The target is copper resistance protein C from Alphaproteobacteria. The site is a stretch of beta strands with an adjoining loop, largely polar and charged, and the binder is a nanobody.

Target sequence: MMTRFMYLALAAALGTAVATSALAHSSKETTSPPDGSTVAQSPDAIVMTFDAPMRITLIQVTGQDGTDYPVTRTDNMAPSKTFQAVPAALPDGSYTVNWRGLAEDGHAMDGSFTFSVGN

Starting nanobody: QVQLVETGGGLVQAGGSLRLSCVASGGTFKTIWMGWFRQAPGKERDFVAGIQLSGGSTYYQDSVKGRFTISRDNAKNTVYLQMNSLKPEDTAVYYCKAKLRDLRSSGGIDRVWGRGTLVTVSS

Predicted complex (target, then binder):
């Protein structure tokens, strides 16, 4: 119930409410595509924003049948609050983005978010 | 090293049911995705069903939708495939596949296959 209303509220763009609280990891992040969202077509970029600089050491896009979709990194492996990468063309379907990184203090961190392509 | 062990295969009459299990064990890891593939005699290995462990979304090949259900028990690192209304064309060796992260290294994502379990559906 809650999750469905959250998706609808995001589409309506009127309120808040929609911390896509499906993210299980300790670091707050925002993403594009937004976590749990549906986009009309393959995104031009995957973007993750962190509360503190993060050095992303791994990013992987997995389709719903387990297919790996490559991403082209546009960072220089430098720590940054904002990470961006260019995914391959994604057919309609559901995707999970999995990442791993190093926080400023050297701790390894990981996380994931999901999105769907198409109607 | 992580291993996948499938169980639950066997011989069943058309219209019957079987439940397959796949247990991931060996090492310290976080499972990202698990799924089932099948290979009939003389054919390539084909996708059957998958589950994203983040968010829990599931996906099925069209020929099995409504008949097969994938589910998971994260505490046991196990996925199940409930196969109902079985048809002779479902006869195949069923393989479990997992994608996972080794939590003790900075390595990438490992992709692991099970040894398979035979399902035979007689008419």
């Amino acid at each position: 119930m809650m999750t469905r209303f959250m998706y609808l509220a995001l589409a309506a763009a009127l309120g808040t409410a929609v911390a896509t609280s499906a993210l299980a990891h300790s670091s707050k992040e925002t993403t594009s595509p937004p976590d749990g969202s549906t986009v009309a077509q393959s995104p031009d970029a995957i973007v993750m924003t962190f509360d503190a600089p993060m050095r992303i050491t791994l990013i992987q896009v997995t389709g719903q049948d387990g297919t790996d979709y490559p991403v082209t990194r546009t960072d220089n492996m430098a720590p940054s609050k904002t990470f961006q990468a260019v995914p391959a063309a994604l057919p309609d379907g559901s995707y999970t983005v999995n990442w791993r990184g190093l926080a400023e203090d050297g701790h390894a961190m990981d996380g994931s978010f999901t999105f769907s392509v198409g109607n | 090293q992580v291993q996948l062990v499938e169980t639950g295969g066997g011989l069943v009459q058309a219209g019957g049911s079987l439940r397959l299990s796949c247990v991931a064990s060996g090492g310290t890891f976080k499972t990202i995705w698990m799924g089932w593939f099948r290979q009939a005699p003389g054919k390539e290995r084909d996708f059957v069903a998958g589950i994203q462990l983040s968010g829990g979304s599931t996906y099925y090949q069209d020929s099995v939708k409504g008949r097969f259900t994938i589910s998971r028990d994260n505490a046991k690192n196990t996925v199940y495939l409930q196969m109902n209304s079985l048809k002779p064309e479902d006869t195949a060796v069923y393989y479990c596949k997992a994608k996972l992260r080794d939590l003790r290294s900075s390595g990438g994502i490992d992709r692991v296959w099970g040894r398979g379990t035979l399902v035979t559906v007689s008419s």

Numbering runs sequentially along each chain, without an antibody scheme. Every structure and every effect on binding here is computed, and none is measured. Each step makes swaps in the parent sequence, meaning the best design so far.

## Step 1: Gln52 and Arg111

With asparagine in place of Gln52 and histidine in place of Arg111, the binder is expected to bind less tightly. In the parent, CDR2's Gln52 hydrogen-bonds to target Thr96 and the backbone of Thr62 and Gly63, while CDR3's Arg111 engages target Gln60 and Asp68. The variant has no reliable pose. Both replacements are shorter and may fall out of reach.

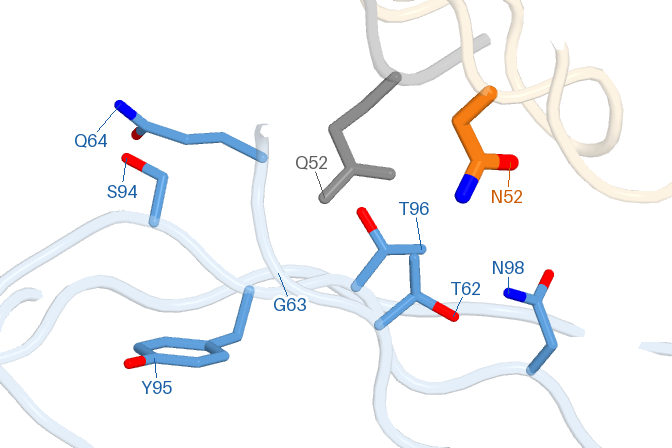
Asparagine (orange) in place of Gln52 (gray), with target residues including Thr62, Gly63 and Thr96 in blue. These views use one predicted model apiece and draw its polar contacts as dashes; some don't hold up in repeat predictions, and the text doesn't count them.

## Step 2: Ser106

If aspartate is introduced in place of Ser106 in CDR3, the prediction is essentially no change. Either side chain only grazes target Arg100, so the added negative charge finds no salt bridge, and the parent stays.

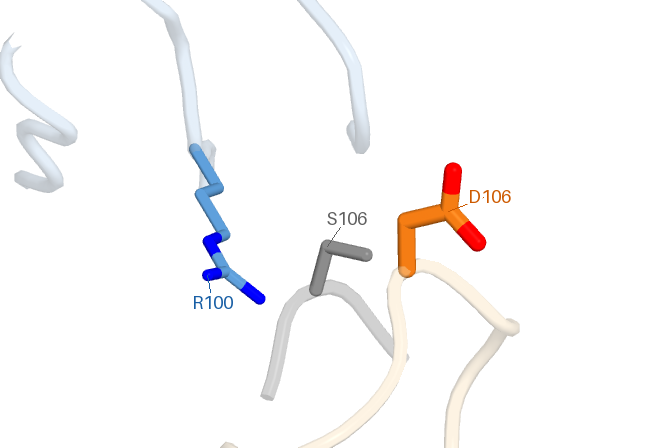
Aspartate in place of Ser106, with target Arg100.

## Step 3: Arg101

The variant with threonine in place of Arg101 is predicted to be better able to bind, and becomes the parent sequence. This CDR3 arginine lies against target Asp110 and forms a salt bridge with it, whereas threonine makes no lasting contact. The contacts don't explain the gain.

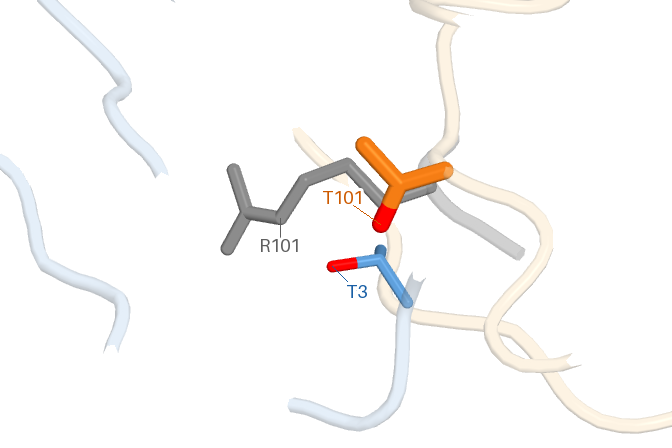
Threonine in place of Arg101, with the old binder overlaid on the new pose and target Thr3 drawn.

## Step 4: Ser106 and Gly108

The predicted effect of leucine in place of Ser106 and arginine in place of Gly108 is that binding gets stronger, and both carry forward. Ser106 has no consistent contact in this parent, but leucine rests against target Thr57 and Leu102 and makes a backbone hydrogen bond to Thr57. Binder Leu103 gains a backbone bond to target Arg100, while position 108 still just brushes target Leu58. The new hydrophobic contact is a plausible cause, though neither swap is tested alone.

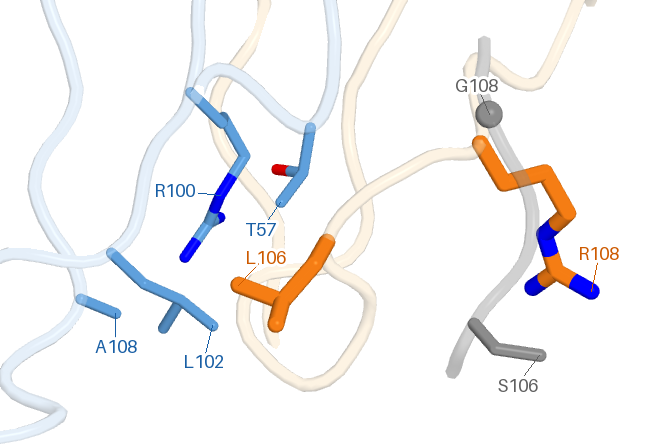
Leucine in place of Ser106 and arginine in place of Gly108, with the old binder overlaid on the new pose, near target Thr57, Arg100 and Leu102.

## Step 5: Ile32

Leucine in place of Ile32 in CDR1 is computed to hurt binding. Both isomers sit against target Asn98, so the contacts offer no explanation. Isoleucine stays.

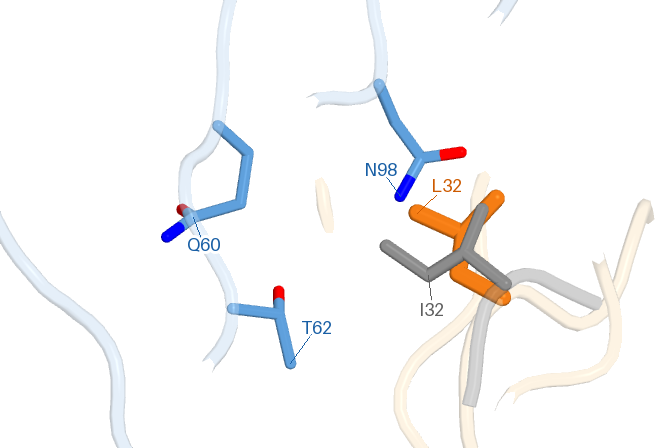
Leucine in place of Ile32, with target Gln60, Thr62 and Asn98.

## Step 6: Gln52 and Leu103

With leucine in place of Gln52 and glutamine in place of Leu103, the binder is expected to bind much less tightly. Leu52 nestles among target residues 62–64 and 94–96 but cannot make glutamine's hydrogen bonds. Position 103 keeps its backbone bond to target Arg100. Binder Lys99 trades its bond to target Thr62 for one to the Gly66 backbone, and binder Arg111 loses its bond to target Gln60. I suspect packing cannot pay for the polar groups left unpaired.

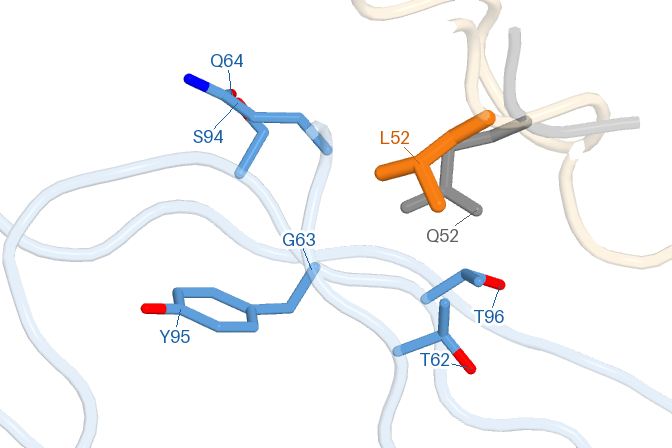
Leucine in place of Gln52, among target Thr62, Gly63, Gln64 and Thr96.

## Step 7: Trp33

If tyrosine is introduced in place of Trp33, the predicted verdict is severe impairment. This CDR1 tryptophan covers target Thr62, Asp65 and Gly66 and hydrogen-bonds to the Gln64 backbone. Tyrosine yields no dependable pose, suggesting that the indole's breadth and NH placement matter beyond simply being aromatic.

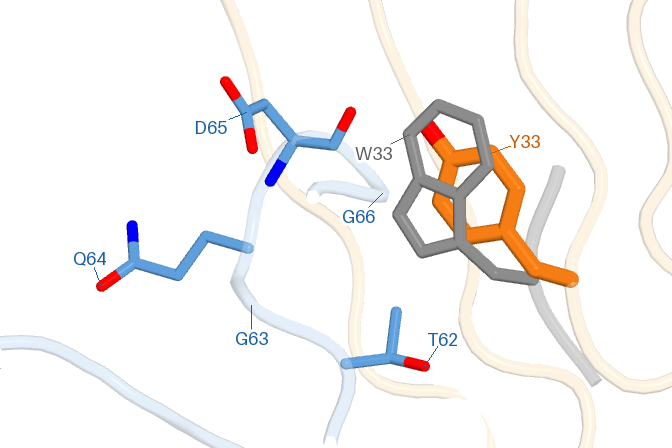
Tyrosine in place of Trp33, beside target Thr62 through Gly66.

## Step 8: Ile32

The variant with tryptophan in place of Ile32 is predicted to be far less able to bind. It still leans on target Asn98 and gains no new partner. The bulky ring may fit poorly, although the contacts don't show this.

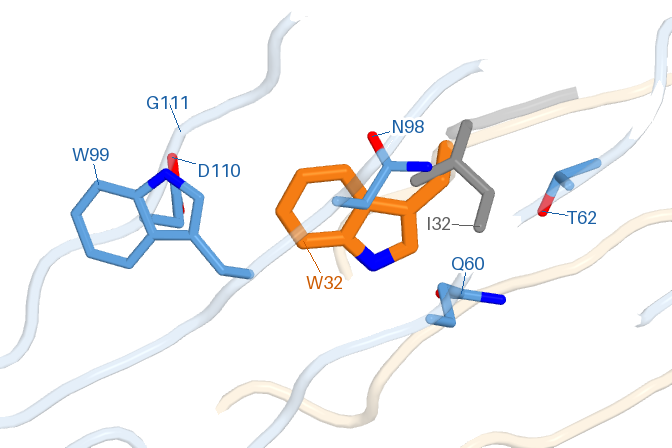
Tryptophan in place of Ile32, with target residues including Asn98, Trp99 and Asp110.

## Step 9: Lys30 and Trp33

The expected effect of tyrosine in place of Lys30 and glutamine in place of Trp33 is that binding gets much weaker. In this parent, CDR1's Lys30 forms a salt bridge with target Asp110. The swaps remove both that charge and the indole, and no convincing pose emerges. Given step 7, losing tryptophan could be enough, so the lysine's share is unknown.

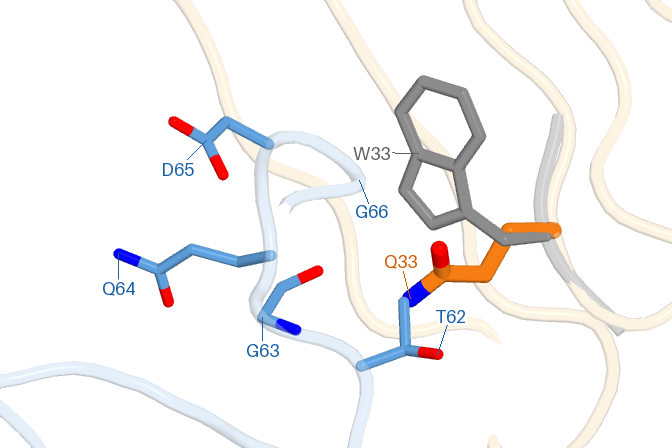
Glutamine in place of Trp33, with the variant overlaid on the earlier pose, beside target Thr62 through Gly66.

## Step 10: Gln52, Ser54 and Ser105

Threonine in place of both Gln52 and Ser54, with asparagine in place of Ser105, is computed to hurt binding. Thr52 hardly reaches target Thr96, and Thr54 loses serine's hydrogen bond to target Ser112. Asn105 keeps the backbone bond to target Arg100, but binder Leu103 loses its own. Once again, a loss accompanies the removal of Gln52 alongside other changes.

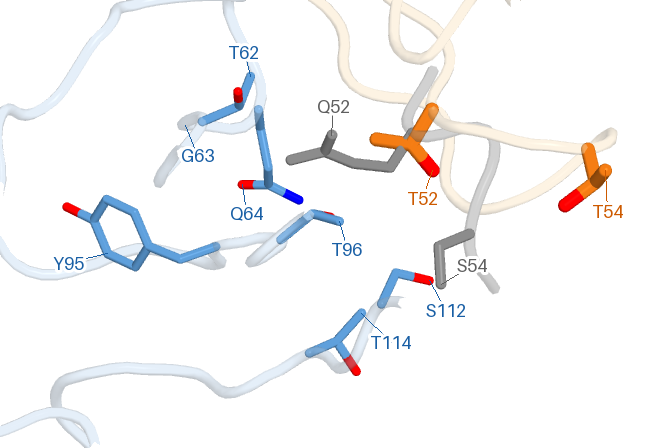
Threonine in place of Gln52 and Ser54, near target Thr62, Gly63, Thr96 and Ser112.

## Step 11: Tyr59

With threonine in place of Tyr59 in CDR2, the binder is expected to bind less tightly. Tyrosine spans target Gln64 and Asp65, while threonine meets only Gln64, probably covering too little of the loop.

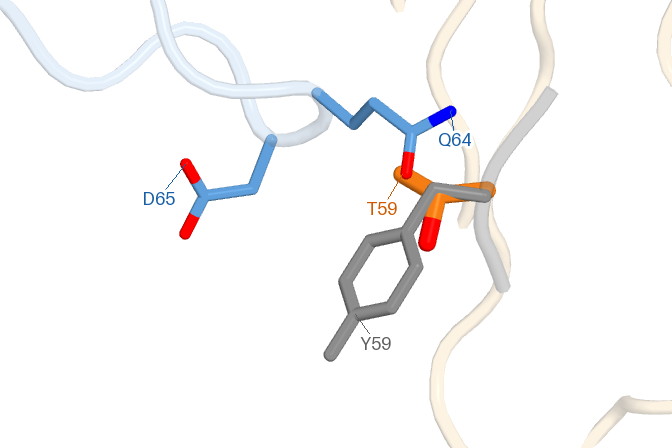
Threonine in place of Tyr59, with target Gln64 and Asp65.

## Step 12: Tyr59 and Asp102

If isoleucine in place of Tyr59 and serine in place of Asp102 are introduced, the predicted verdict is impairment. Isoleucine retains both loop contacts, and Ser102 makes a backbone bond to target Arg100, which the aspartate only skims. Binder Ser57 and Thr58 gain bonds to target Gln64, but binder Arg111 loses its bond to target Gln60. Added hydrogen bonds don't guarantee a gain, and tyrosine's flat ring may simply suit this loop better.

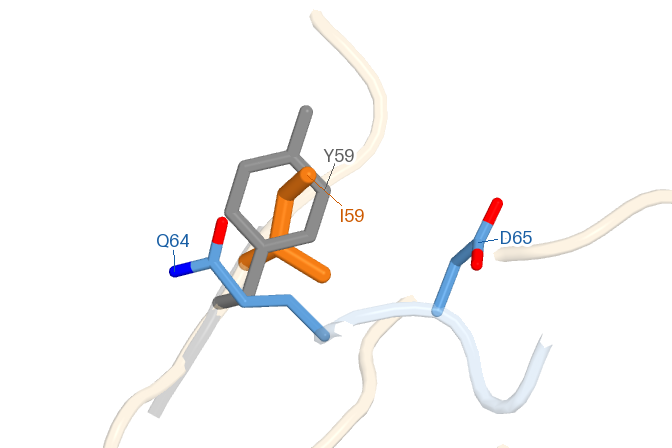
Isoleucine in place of Tyr59, with target Gln64 and Asp65.

## Step 13: Gly50 and Ser105

The variant with asparagine in place of Gly50 and tryptophan in place of Ser105 is predicted to be far less able to bind. In the parent, CDR2's Gly50 lightly touches target Gln64, and Ser105 bonds through its backbone to target Arg100. The variant has no trustworthy pose, and added bulk at either position could be responsible.

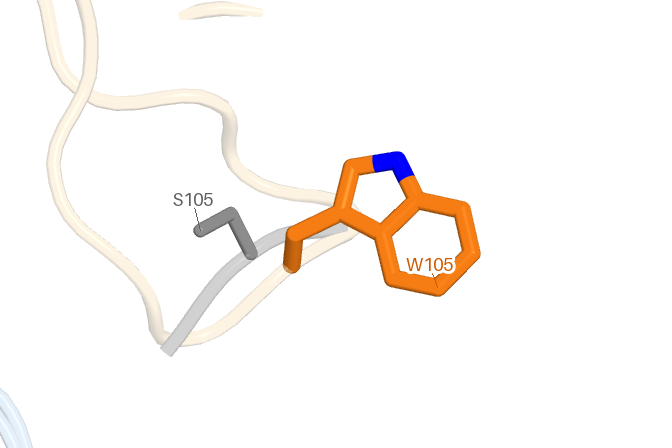
Tryptophan in place of Ser105, with the variant overlaid on the earlier pose and no target residue near enough to draw.

## Step 14: Ile32, Ser54 and Thr101

The modelled effect of leucine in place of both Ile32 and Thr101, with alanine in place of Ser54, is that binding gets stronger. All three enter the parent sequence. Leu32 stays against target Asn98, and Ala54 gives up the bond to target Ser112. Leu101 settles against target Arg100 and Asp110, where threonine only grazes Leu58 and Arg100. Contact with the carbon portions of those charged side chains may help, but no swap is isolated. Leu32 alone was unfavorable in step 5, so it either depends on context or is outweighed here.

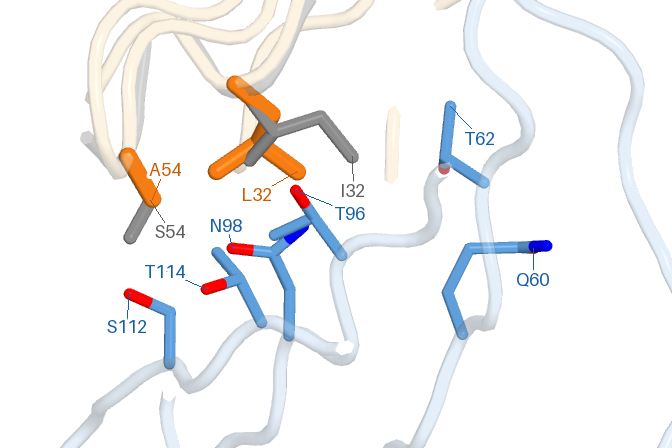
Alanine in place of Ser54 and leucine in place of Ile32, near target Thr96, Asn98, Ser112 and Thr114.

## Step 15: Lys99

Leucine in place of Lys99 in CDR3 is computed to hurt binding badly. It keeps the packing against target Thr62 but loses the hydrogen bond to it and the salt bridge to target Asp68. Binder Arg111 also loses its bond to target Gln60. The lysine's charged tip appears to hold this polar network together.

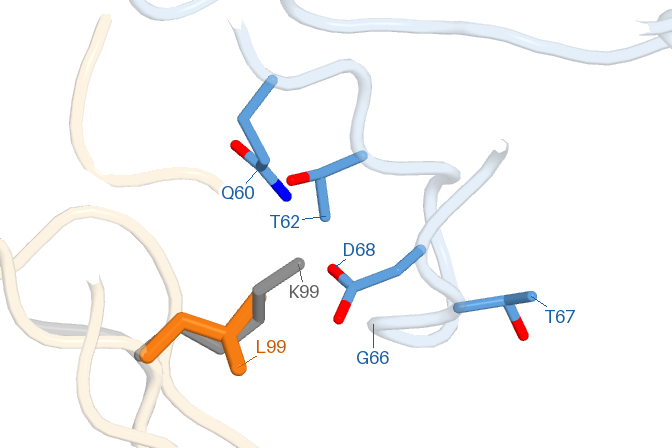
Leucine in place of Lys99, with target Gln60, Thr62 and Asp68.

## Step 16: Leu106

With phenylalanine in place of Leu106, the binder is expected to bind about as tightly. The ring keeps the contacts with target Thr57 and Leu102 and the backbone bond, so its extra size seems merely tolerated. Leucine stays.

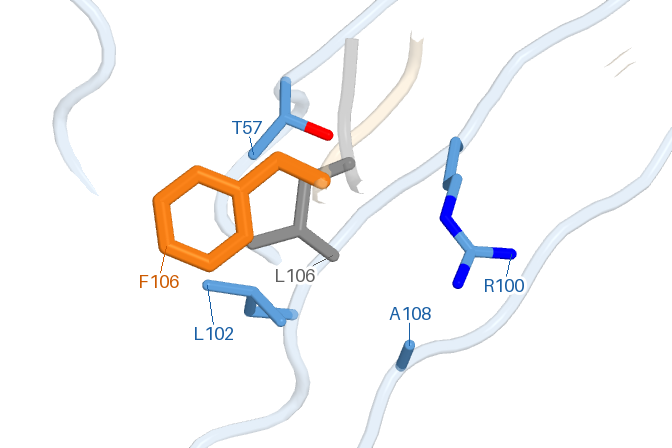
Phenylalanine in place of Leu106, near target Thr57 and Leu102.

## Step 17: Leu106

If isoleucine is introduced in place of Leu106, the prediction is again little change, and the parent stays. The same contacts with target Thr57 and Leu102 persist, suggesting that this patch accepts hydrophobic side chains of several shapes.

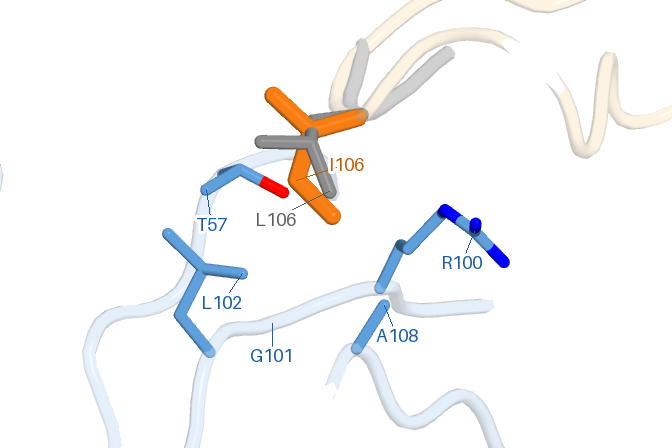
Isoleucine in place of Leu106, near target Thr57 and Leu102.

## Step 18: Leu32

The variant with phenylalanine in place of Leu32 is predicted to be less able to bind. Contact with target Asn98 remains, but binder Leu101 shifts from target Arg100 to Leu58, and binder Lys99 gains a bond to the target's Gly66 backbone. The ring may be nudging CDR3 aside, and leucine stays.

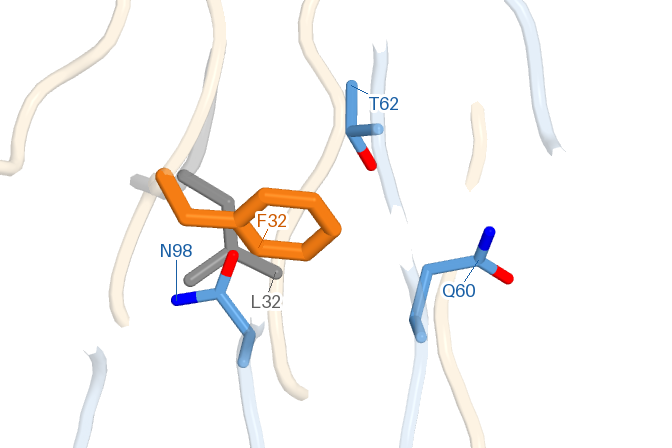
Phenylalanine in place of Leu32, with target Gln60, Thr62 and Asn98.

## What this target wants

The best design is that of step 14, carrying Leu32, Ala54, Leu101, Leu106 and Arg108. It is predicted to bind far better than the start, with a confidently modelled interface.

Final nanobody: QVQLVETGGGLVQAGGSLRLSCVASGGTFKTLWMGWFRQAPGKERDFVAGIQLAGGSTYYQDSVKGRFTISRDNAKNTVYLQMNSLKPEDTAVYYCKAKLLDLRSLGRIDRVWGRGTLVTVSS

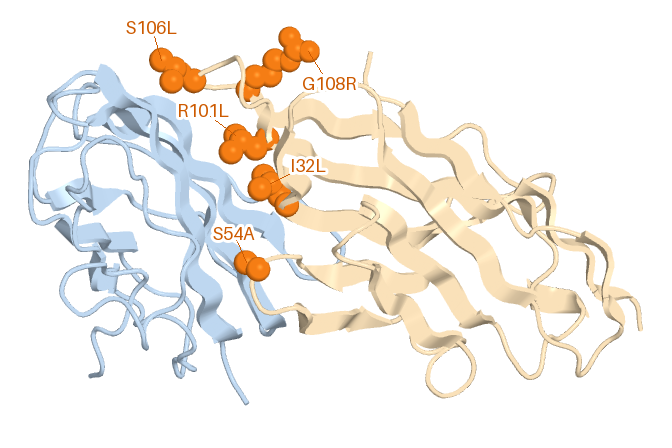
The final complex, with the target pale blue, the binder pale orange and the side chains that differ from the start as orange spheres.

Around the target's Gln64–Asp68 loop and its neighboring strands, the predictions favor specific chemistry: the binder's Trp33 indole and Tyr59 ring against the loop, Gln52 bonding to the target backbone and Thr96, and Lys99 paired with target Asp68. Binder Arg111 shares that aspartate, with Phe47 and Ile109 adding packing and Lys30 pairing with target Asp110. The evidence for Trp33, Tyr59 and Lys99 comes from single swaps, whereas Gln52 and Arg111 change only in combinations.

Toward target Thr57, Arg100 and Leu102, the predictions favor backbone hydrogen bonds from CDR3 and hydrophobic side chains: leucine at binder position 101, and leucine, isoleucine or phenylalanine at 106. They argue against aromatic bulk at position 32, against enlarging positions 50 and 105 together, and against trading the polar anchors at 52 and 99 for packing alone.